Side-chain changes in an antibody Fv against a bacterial cis-CaaD-like protein

A surface that mixes charged and nonpolar groups poses a double problem: a binder must cover the nonpolar parts while compensating each charge it strips of water. The target here, a bacterial protein containing a tautomerase cis-CaaD-like domain, presents such a surface, with acidic, basic and hydrophobic side chains spread mainly over helices and loops.

Target sequence: MIEFLCTVQEGCIPENMREELESAIEKTSISILGSAKGPFSISWTEIPRDFGFRGGKPTTTSHVRGQIPDGCDSETRERLMKEIGARWYDITGQTEDELIVAARDEGWKGNTITSS

Starting Fv: VH: EVQLLESGGGLVQPGGSLRLSCAASGFTFSSFVMSWVRQAPGKGLEWVSSIYTADDSTYYADSVKGRFTISRDNSKNTLYLQMNSLRAEDTAVYYCARDNRGPGRDPDMDPVWGQGTTVTVSS VL: QAVLTQPASLSASPGASASLTCTLRSGIDVGDYYIYWYQQKPGSPPQYLLRYNSDSYKQQGSGVPSRFSGSKDASANAGILLISGLQSEDEADYYCMIDHNYESVFGGGTKLTVL

Predicted starting complex, target first:
């Protein structure tokens, strides 16, 4: 399973750009991770325009958070994130000052309240 | 200073070929979507083609598909347009353009256009 | 089936305001696009003016006077370039543009005459 969650400012990324971004992220994921890594999905969440700040200023920063199959080495994960960032820039004009891309393994659970 | 300088225009007969070049300076050429836009005499602007940075994907107006090829050489900071099977309706000033899209807010990334090069397709 | 439609010409007096429209065809919604505006004077290449999606998501070109501004009229499905305090040097052709499916689409342009 290859999953991405894109969190953007409300109204910042119009629908036509989302269609282009989804296609680009899917193509990049297949190219770098391989088509056998299971289904691809992407979802969108908006932050209201009053909620986003960076360095004490309102921001248009977009966040792309990926969950990818276990066993991806750090070099491959880094290439994936860099390429997604480059394609995002091509479509939206958002540079690294306005874009955060992260990818983590599918088995990552983090620290949860239920673990003691 | 951002500069785009087109060259390679001229007079050509129908069915002929030309290659346009656009020399870029003052910015990191490989980091930008680049486009060709043309303007026939006394007419409006018509987008011709674009080349993207991440995967070098190319897109073309229906009027030029199969006849024109956009490419870039990042080591020479140069954009190209190969125009084959030229027709009279391809007569225009051809502009090279650096694109910037959507919500990006860096003013150093604003769209920039070159001076244009003239292509005349006539018997 | 033009994607973007602009009136061919518009006249206005010095000091007045001009409102230039860019209407999207039926089936595509102005709310879904950044609307770009370019100015072109005779014998010169186009110059980028601004792009507009909303008052919260807009960008003015470097050195473009604040009397140039963008807006949208959702009921008319149109982008709008407002030029206030018209000056003689504002006499030019004005083009709108959108990015649609990896392609740039220009309107036909409006010739603004300042009388």
């Amino acid at each position: 399973m290859i999953e991405f969650l894109c969190t953007v400012q409300e109204g910042c990324i119009p629908e036509n750009m989302r269609e282009e971004l989804e296609s680009a992220i899917e193509k990049t994921s297949i190219s770098i991770l391989g088509s056998a890594k299971g289904p691809f999905s992407i979802s969108w969440t908006e932050i209201p325009r009053d909620f986003g700040f960076r360095g004490g200023k309102p921001t248009t920063t977009s966040h792309v958070r990926g969950q990818i199959p276990d066993g991806c080495d750090s070099e491959t994960r880094e290439r994936l994130m860099k390429e997604i960032g480059a394609r995002w820039y091509d479509i939206t004009g958002q540079t690294e000052d306005e874009l955060i891309v992260a990818a983590r393994d599918e088995g990552w659970k983090g620290n949860t309240i239920t673990s003691s | 200073e951002v500069q785009l300088l087109e060259s390679g225009g001229g007079l050509v007969q129908p069915g002929g070929s030309l290659r346009l070049s656009c020399a870029a300076s003052g910015f990191t050429f490989s980091s930008f979507v680049m486009s060709w836009v043309r303007q026939a005499p006394g007419k409006g602007l018509e987008w011709v083609s674009s080349i993207y940075t991440a995967d070098d994907s190319t897109y073309y107006a229906d009027s030029v598909k199969g006849r024109f090829t956009i490419s870039r050489d990042n080591s020479k900071n140069t954009l190209y347009l190969q125009m084959n099977s030229l027709r009279a309706e391809d007569t225009a000033v051809y502009y090279c353009a650096r694109d910037n899209r959507g919500p990006g807010r860096d003013p150093d990334m604003d769209p920039v256009w070159g001076q244009g090069t003239t292509v005349t397709v006539s018997s | 089936q033009a994607v973007l439609t602009q009136p061919a010409s518009l006249s206005a007096s010095p000091g007045a305001s001009a409102s230039l429209t860019c209407t999207l065809r039926s089936g595509i919604d102005v709310g879904d696009y950044y609307i770009y505006w370019y100015q072109q004077k005779p014998g010169s290449p186009p110059q980028y003016l601004l792009r507009y999606n909303s008052d919260s998501y807009k960008q003015q070109g470097s050195g473009v006077p604040s009397r140039f501004s963008g807006s949208k009229d959702a009921s008319a499905n149109a982008g709008i370039l407002l030029i206030s305090g018209l000056q003689s040097e504002d006499e030019a052709d004005y083009y709108c543009m959108i990015d649609h499916n990896y392609e740039s689409v220009f309107g036909g342009g409006t010739k603004l005459t300042v009388l």

All structures are predicted, and every binding outcome is computed from them rather than measured. Binder residues are marked HC (heavy chain) or LC (light chain), and unmarked residues belong to the target. Numbering runs sequentially along each chain, without an antibody numbering scheme.

In the starting model, HC CDR2 meets the target helix bearing Ala86, Arg87 and Asp90, HC CDR3 reaches toward Thr92 and Glu98, and the light chain lies mainly along the stretch from Gln9 to Glu20. Each step modifies the reference, meaning the best design so far, and is compared with it.

Step 1. Following HC Ala54Lys, predicted binding to the target is greatly reduced. The alanine rests against Ala86 and Arg87 while its backbone hydrogen-bonds to Asp90. The variant has no reliable pose, but a long cation plausibly suits neither the space nor the charge beside Arg87. Alanine stays.

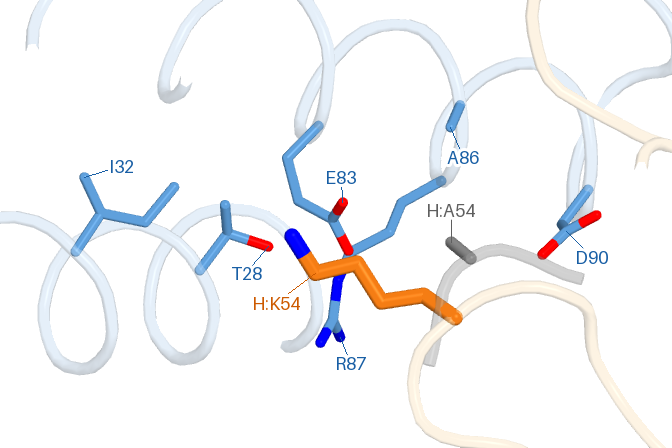
HC Ala54Lys laid onto the reference pose near Ala86, Arg87 and Asp90, with the old side chain gray, the new one orange and target residues blue. In every panel, a dashed line is a polar contact in that particular model; the discussion ignores those that don't recur across predictions.

Step 2. The predicted effect of HC Gly102Ser on binding is detrimental. The glycine only grazes Met17 and Thr92, and the variant cannot be placed with confidence. The loop may need glycine's small size or backbone freedom, and the change is dropped.

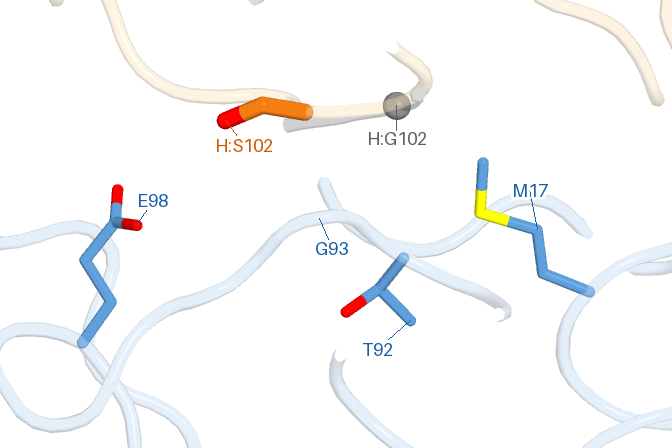
HC Gly102Ser with target Met17, Thr92, Gly93 and Glu98.

Step 3. Against the target, the HC Phe32Ile + HC Arg101His variant is predicted to perform far worse than the reference. The phenylalanine brushes Tyr89, and the arginine lies at the edge of contact with Glu20 and Asp90 through Gly93. With no dependable pose and both changes made together, the loss cannot be assigned to either. Neither is kept.

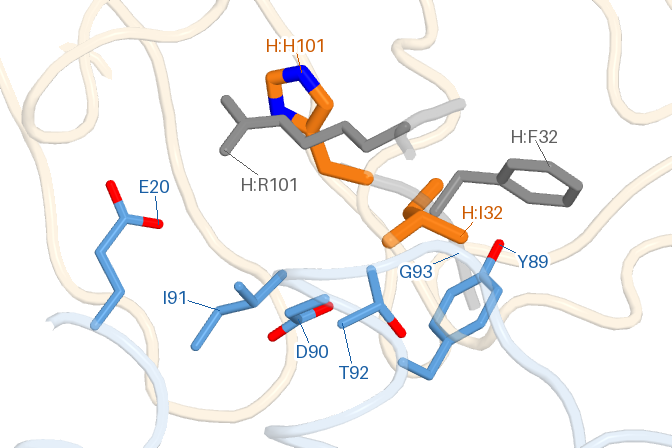
HC Phe32Ile + HC Arg101His laid onto the reference pose near Glu20, Tyr89, Asp90 and Ile91.

Step 4. Predicted affinity for HC Arg105Tyr is severely compromised. The arginine lies against Thr60, and its backbone hydrogen-bonds to Glu98; the tyrosine variant yields no trustworthy complex. A flexible cation probably suits this acidic neighborhood better than a rigid, neutral ring. Arginine is retained.

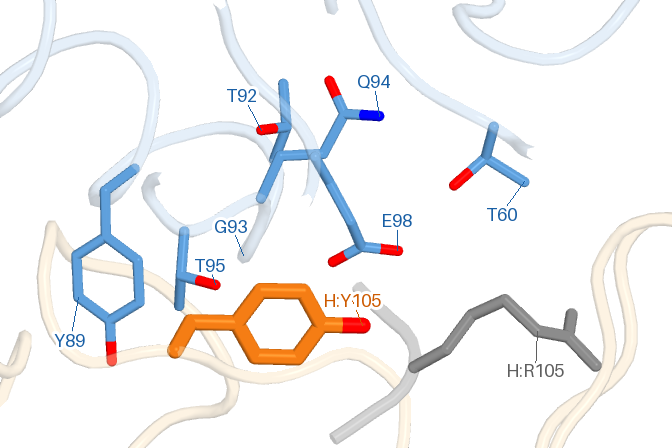
HC Arg105Tyr laid onto the reference pose near Thr60 and Glu98.

Step 5. HC Gly102Thr, within CDR3, disfavors modelled binding. The glycine's light contacts with Met17 and Thr92 again give way to an uncertain pose. Since both serine and threonine fall short, the position may tolerate side chains poorly. Glycine stays.

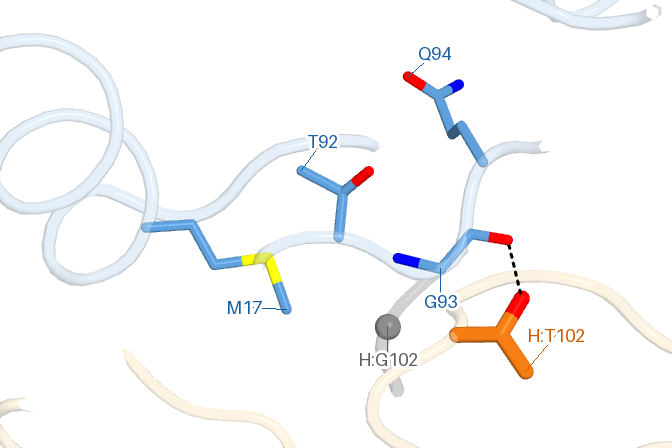
HC Gly102Thr with target Met17, Thr92, Gly93 and Gln94.

Step 6. Following HC Arg101Tyr, predicted binding is sharply reduced, and the reference stands. No reliable pose emerges, this time with HC Phe32 intact. The arginine's marginal contacts do not explain so large a loss, although its charge may matter near Glu20 and Asp90.

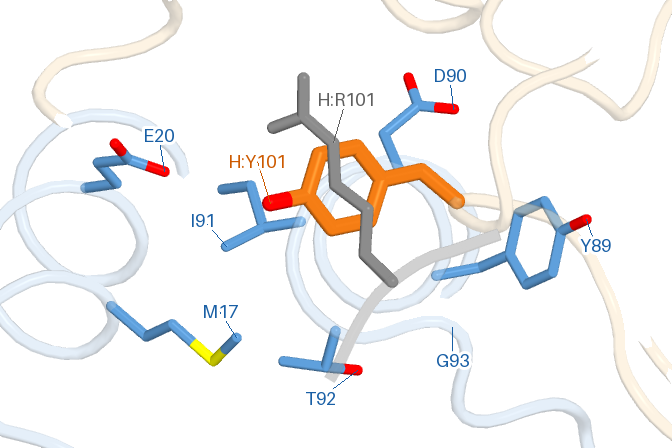
HC Arg101Tyr laid onto the reference pose near Glu20, Asp90, Ile91 and Gly93.

Step 7. The computed effect of HC Pro103Ile on binding is favorable. Isoleucine preserves proline's packing against Cys12, Ile13, Met17, Thr92 and Gln94 and adds a main-chain hydrogen bond with the Thr92 backbone. Proline has no amide hydrogen to donate, which may explain the gain. HC Gly104 gives up its own bond to Thr92, HC Thr53 its packing against Asp90, and LC Tyr102 its backbone bond to Glu20. This variant becomes the reference.

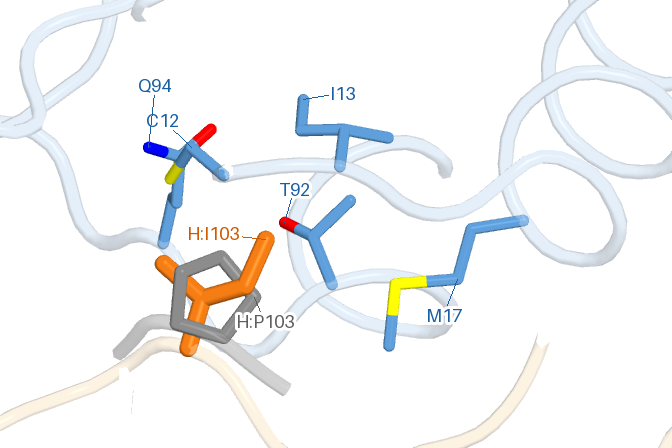
HC Pro103Ile with target Cys12, Ile13, Met17, Thr92 and Gln94.

Step 8. Against the target, HC Ala54Val + LC Asn101Lys is predicted to perform worse than the reference. Both positions keep their backbone hydrogen bonds, to Asp90 and Glu20 respectively. Valine also reaches Glu83, and HC Thr53 regains its packing against Asp90. However, HC Arg101 loses a bond to the Asp90 backbone and LC Tyr102 leaves Ile91. These losses may outweigh the gains, but neither change is isolated, and both are discarded.

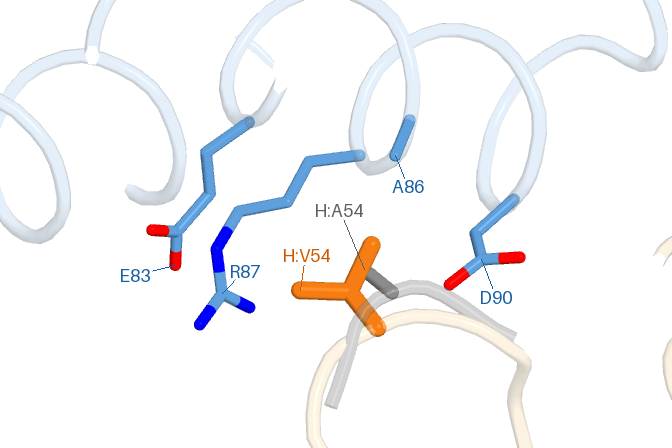
HC Ala54Val with target Glu83, Ala86, Arg87 and Asp90.

Step 9. Predicted affinity for HC Ser57Glu is improved. Serine makes no lasting contact with the target, whereas the longer, anionic glutamate forms a salt bridge with Arg87. This pairing apparently outweighs the loss of packing between HC Arg105 and Thr60, and the change is carried forward.

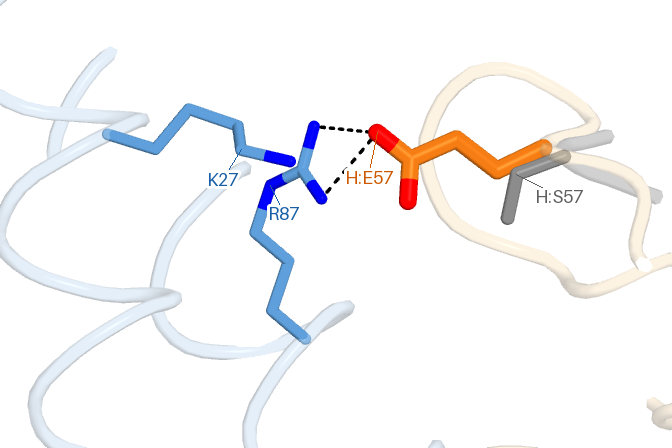
HC Ser57Glu with target Lys27 and Arg87.

Step 10. HC Thr53His, within CDR2, strongly disfavors predicted binding. Threonine sits against Tyr89 and hydrogen-bonds to Asp90 through both backbone and hydroxyl. The variant lacks a credible pose, perhaps because the larger imidazole cannot reproduce that geometry. Threonine stays.

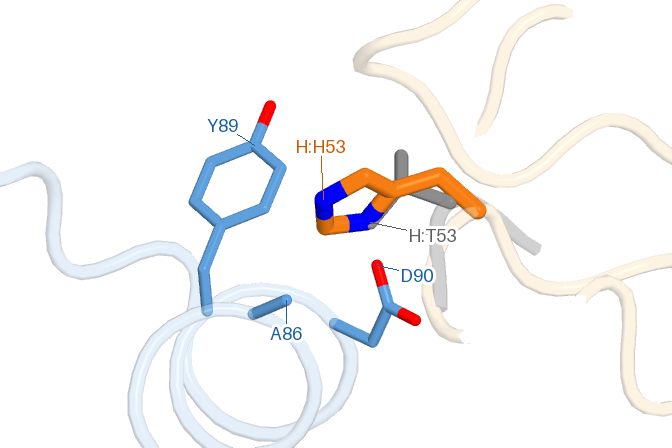
HC Thr53His with target Ala86, Tyr89 and Asp90.

Step 11. Following HC Tyr52Arg, expected binding is greatly reduced. Tyrosine lies against Asp90, and although arginine could in principle pair with that carboxylate, no convincing complex results. Loss of the ring or repulsion from Arg87 may be responsible. The reference stands.

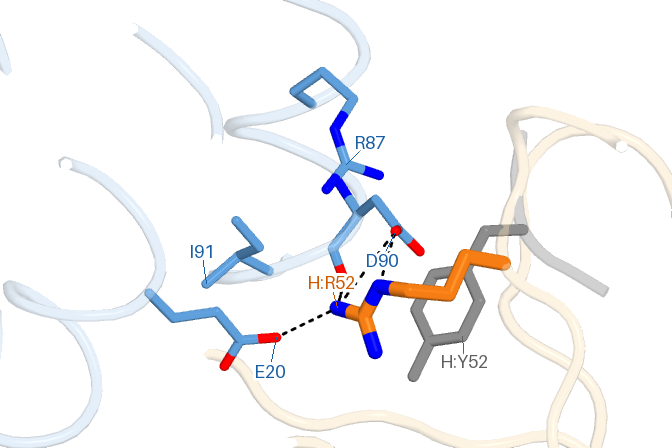
HC Tyr52Arg with target Glu20, Arg87, Asp90 and Ile91.

Step 12. The predicted effect of HC Met109Arg + LC Tyr102Phe on binding is strongly favorable. Methionine touches Tyr89 and Thr95; arginine keeps only the Tyr89 contact but adds a hydrogen bond to it. The LC tyrosine rests on Ile91, while phenylalanine covers Glu20, Ser23 and Ile91 and restores the backbone bond to Glu20. Elsewhere, LC Asp32 gains packing against Glu15, while HC Thr53 leaves Tyr89, HC Ile103 leaves Cys12, and LC Tyr57 loses a bond to the Glu10 backbone. The added hydrogen bonds and broader ring contact may both help, but the changes cannot be credited separately. Both enter the reference.

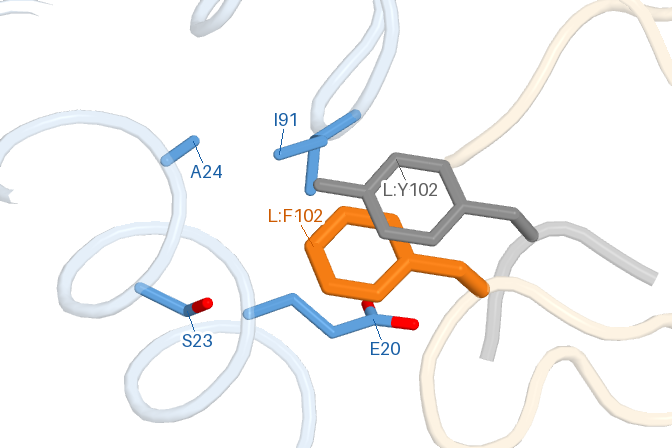
LC Tyr102Phe with target Glu20, Ser23, Ala24 and Ile91.

Step 13. Against the target, HC Asp55Glu is predicted to perform far worse than the reference. Aspartate already sits near the like charge of Glu83, and the variant cannot be placed reliably. A longer side chain may worsen the repulsion or simply fit the loop poorly. Aspartate stays.

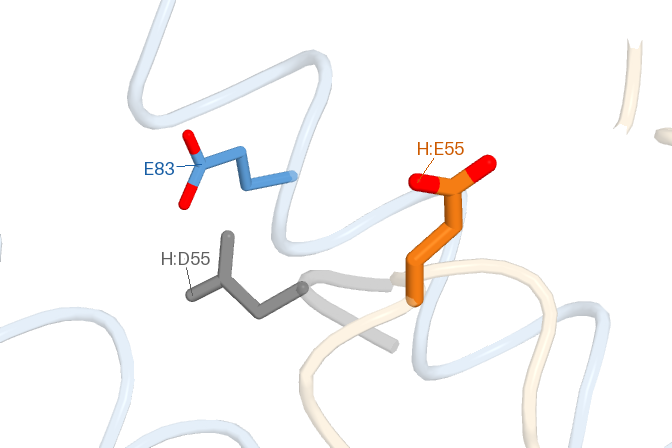
HC Asp55Glu laid onto the reference pose near Glu83.

Step 14. Predicted affinity for HC Gly102Ser, now made in the current reference, is severely compromised. Glycine skims Met17, Ile91 and Thr92, and serine skims Thr92 and Gly93. HC Ile103 gains packing against Met17 and Thr92, but HC Arg101 loses its main-chain bond with Gly93 and HC Arg105 its salt bridge with Glu98. Glycine thus seems to position its neighbors, and it is retained.

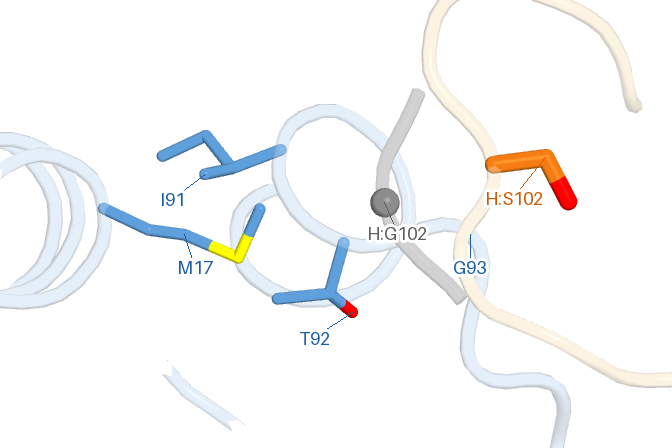
HC Gly102Ser with target Met17, Ile91, Thr92 and Gly93.

Step 15. HC Asp55Tyr, within CDR2, strongly disfavors modelled binding. The like charge beside Glu83 disappears, but the pose shifts and tyrosine only brushes target Lys27, Thr28 and Ser31. HC Arg101 loses its bond with Gly93, while LC Asp32 and LC Phe102 lose packing against Glu15 and Glu20, respectively. Both replacements of this aspartate are larger, so size may matter more than charge. The change is dropped.

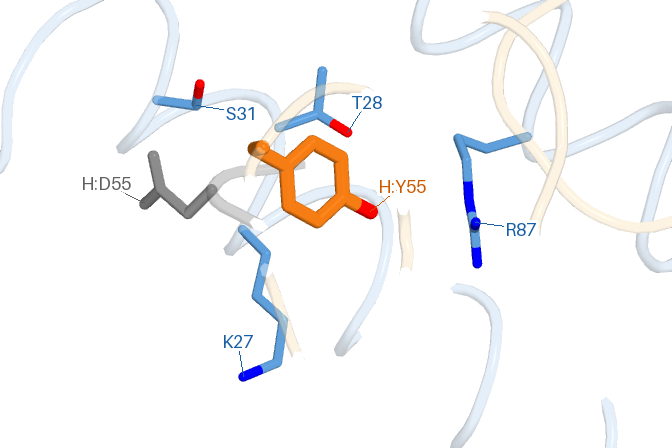
HC Asp55Tyr, with the reference laid onto the new pose, near target Lys27, Thr28, Ser31 and Arg87.

Step 16. Following LC Tyr34Ala, predicted binding is greatly reduced. Tyrosine hydrogen-bonds to the Cys12 backbone and lies against Pro14 and Met17. A methyl group is unlikely to fill either role, and the variant has no dependable pose. Tyrosine stays.

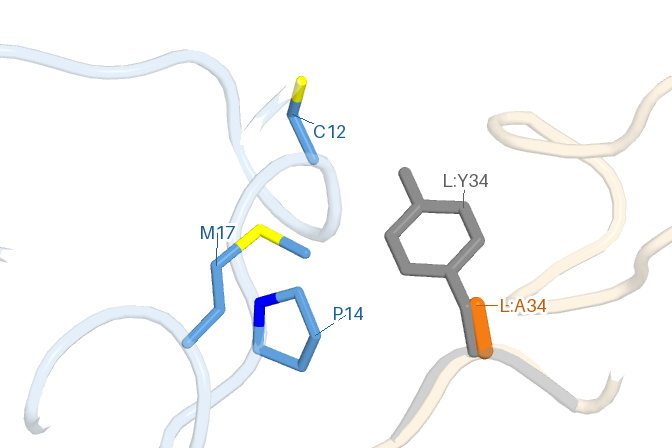
LC Tyr34Ala laid onto the reference pose near Cys12, Pro14 and Met17.

Step 17. The computed effect of HC Asn100Met on binding is about neutral. Asparagine scarcely reaches Gly93, whereas methionine settles against Tyr89, and LC Tyr57 regains its bond to the Glu10 backbone. These added contacts bring no clear advantage, so the reference is unchanged.

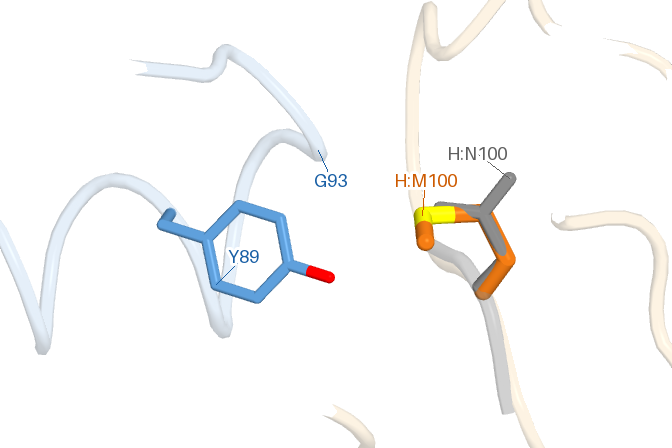
HC Asn100Met with target Tyr89 and Gly93.

The best design of the series is that of step 12, which carries HC Ser57Glu + HC Pro103Ile + HC Met109Arg + LC Tyr102Phe. It has a confidently modelled interface and is predicted to bind far better than the start.

Final Fv: VH: EVQLLESGGGLVQPGGSLRLSCAASGFTFSSFVMSWVRQAPGKGLEWVSSIYTADDETYYADSVKGRFTISRDNSKNTLYLQMNSLRAEDTAVYYCARDNRGIGRDPDRDPVWGQGTTVTVSS VL: QAVLTQPASLSASPGASASLTCTLRSGIDVGDYYIYWYQQKPGSPPQYLLRYNSDSYKQQGSGVPSRFSGSKDASANAGILLISGLQSEDEADYYCMIDHNFESVFGGGTKLTVL

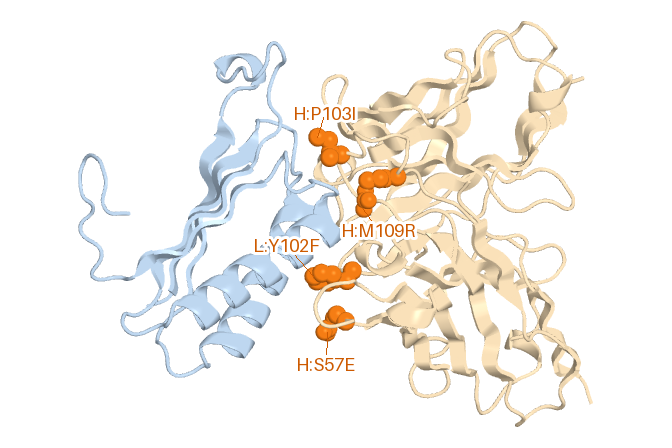
The final complex, with the target pale blue, the binder pale orange and side chains that differ from the start as orange spheres.

The predictions favor a binder that holds Asp90 closely, with an aromatic ring at HC 52, threonine at HC 53 and a small residue at HC 54. Around this center they favor complementary charges: in the final model, HC Glu57 pairs with Lys27 and Arg87, HC Arg101 with Glu20, and HC Arg105 with Glu98. HC CDR3 does best with glycine at 102 and, at 103, isoleucine, whose backbone bonds with Thr92. LC Tyr34 supplies a ring for Pro14 and Met17 and a hydroxyl for the Cys12 backbone. HC Arg109 at Tyr89 and LC Phe102 over Glu20, Ser23 and Ile91 are supported as a pair.

The predictions argue against adding a side chain at HC 102, enlarging HC 53, 54 or 55, removing the rings of HC Tyr52 or LC Tyr34, and replacing HC Arg101 or HC Arg105 with tyrosine.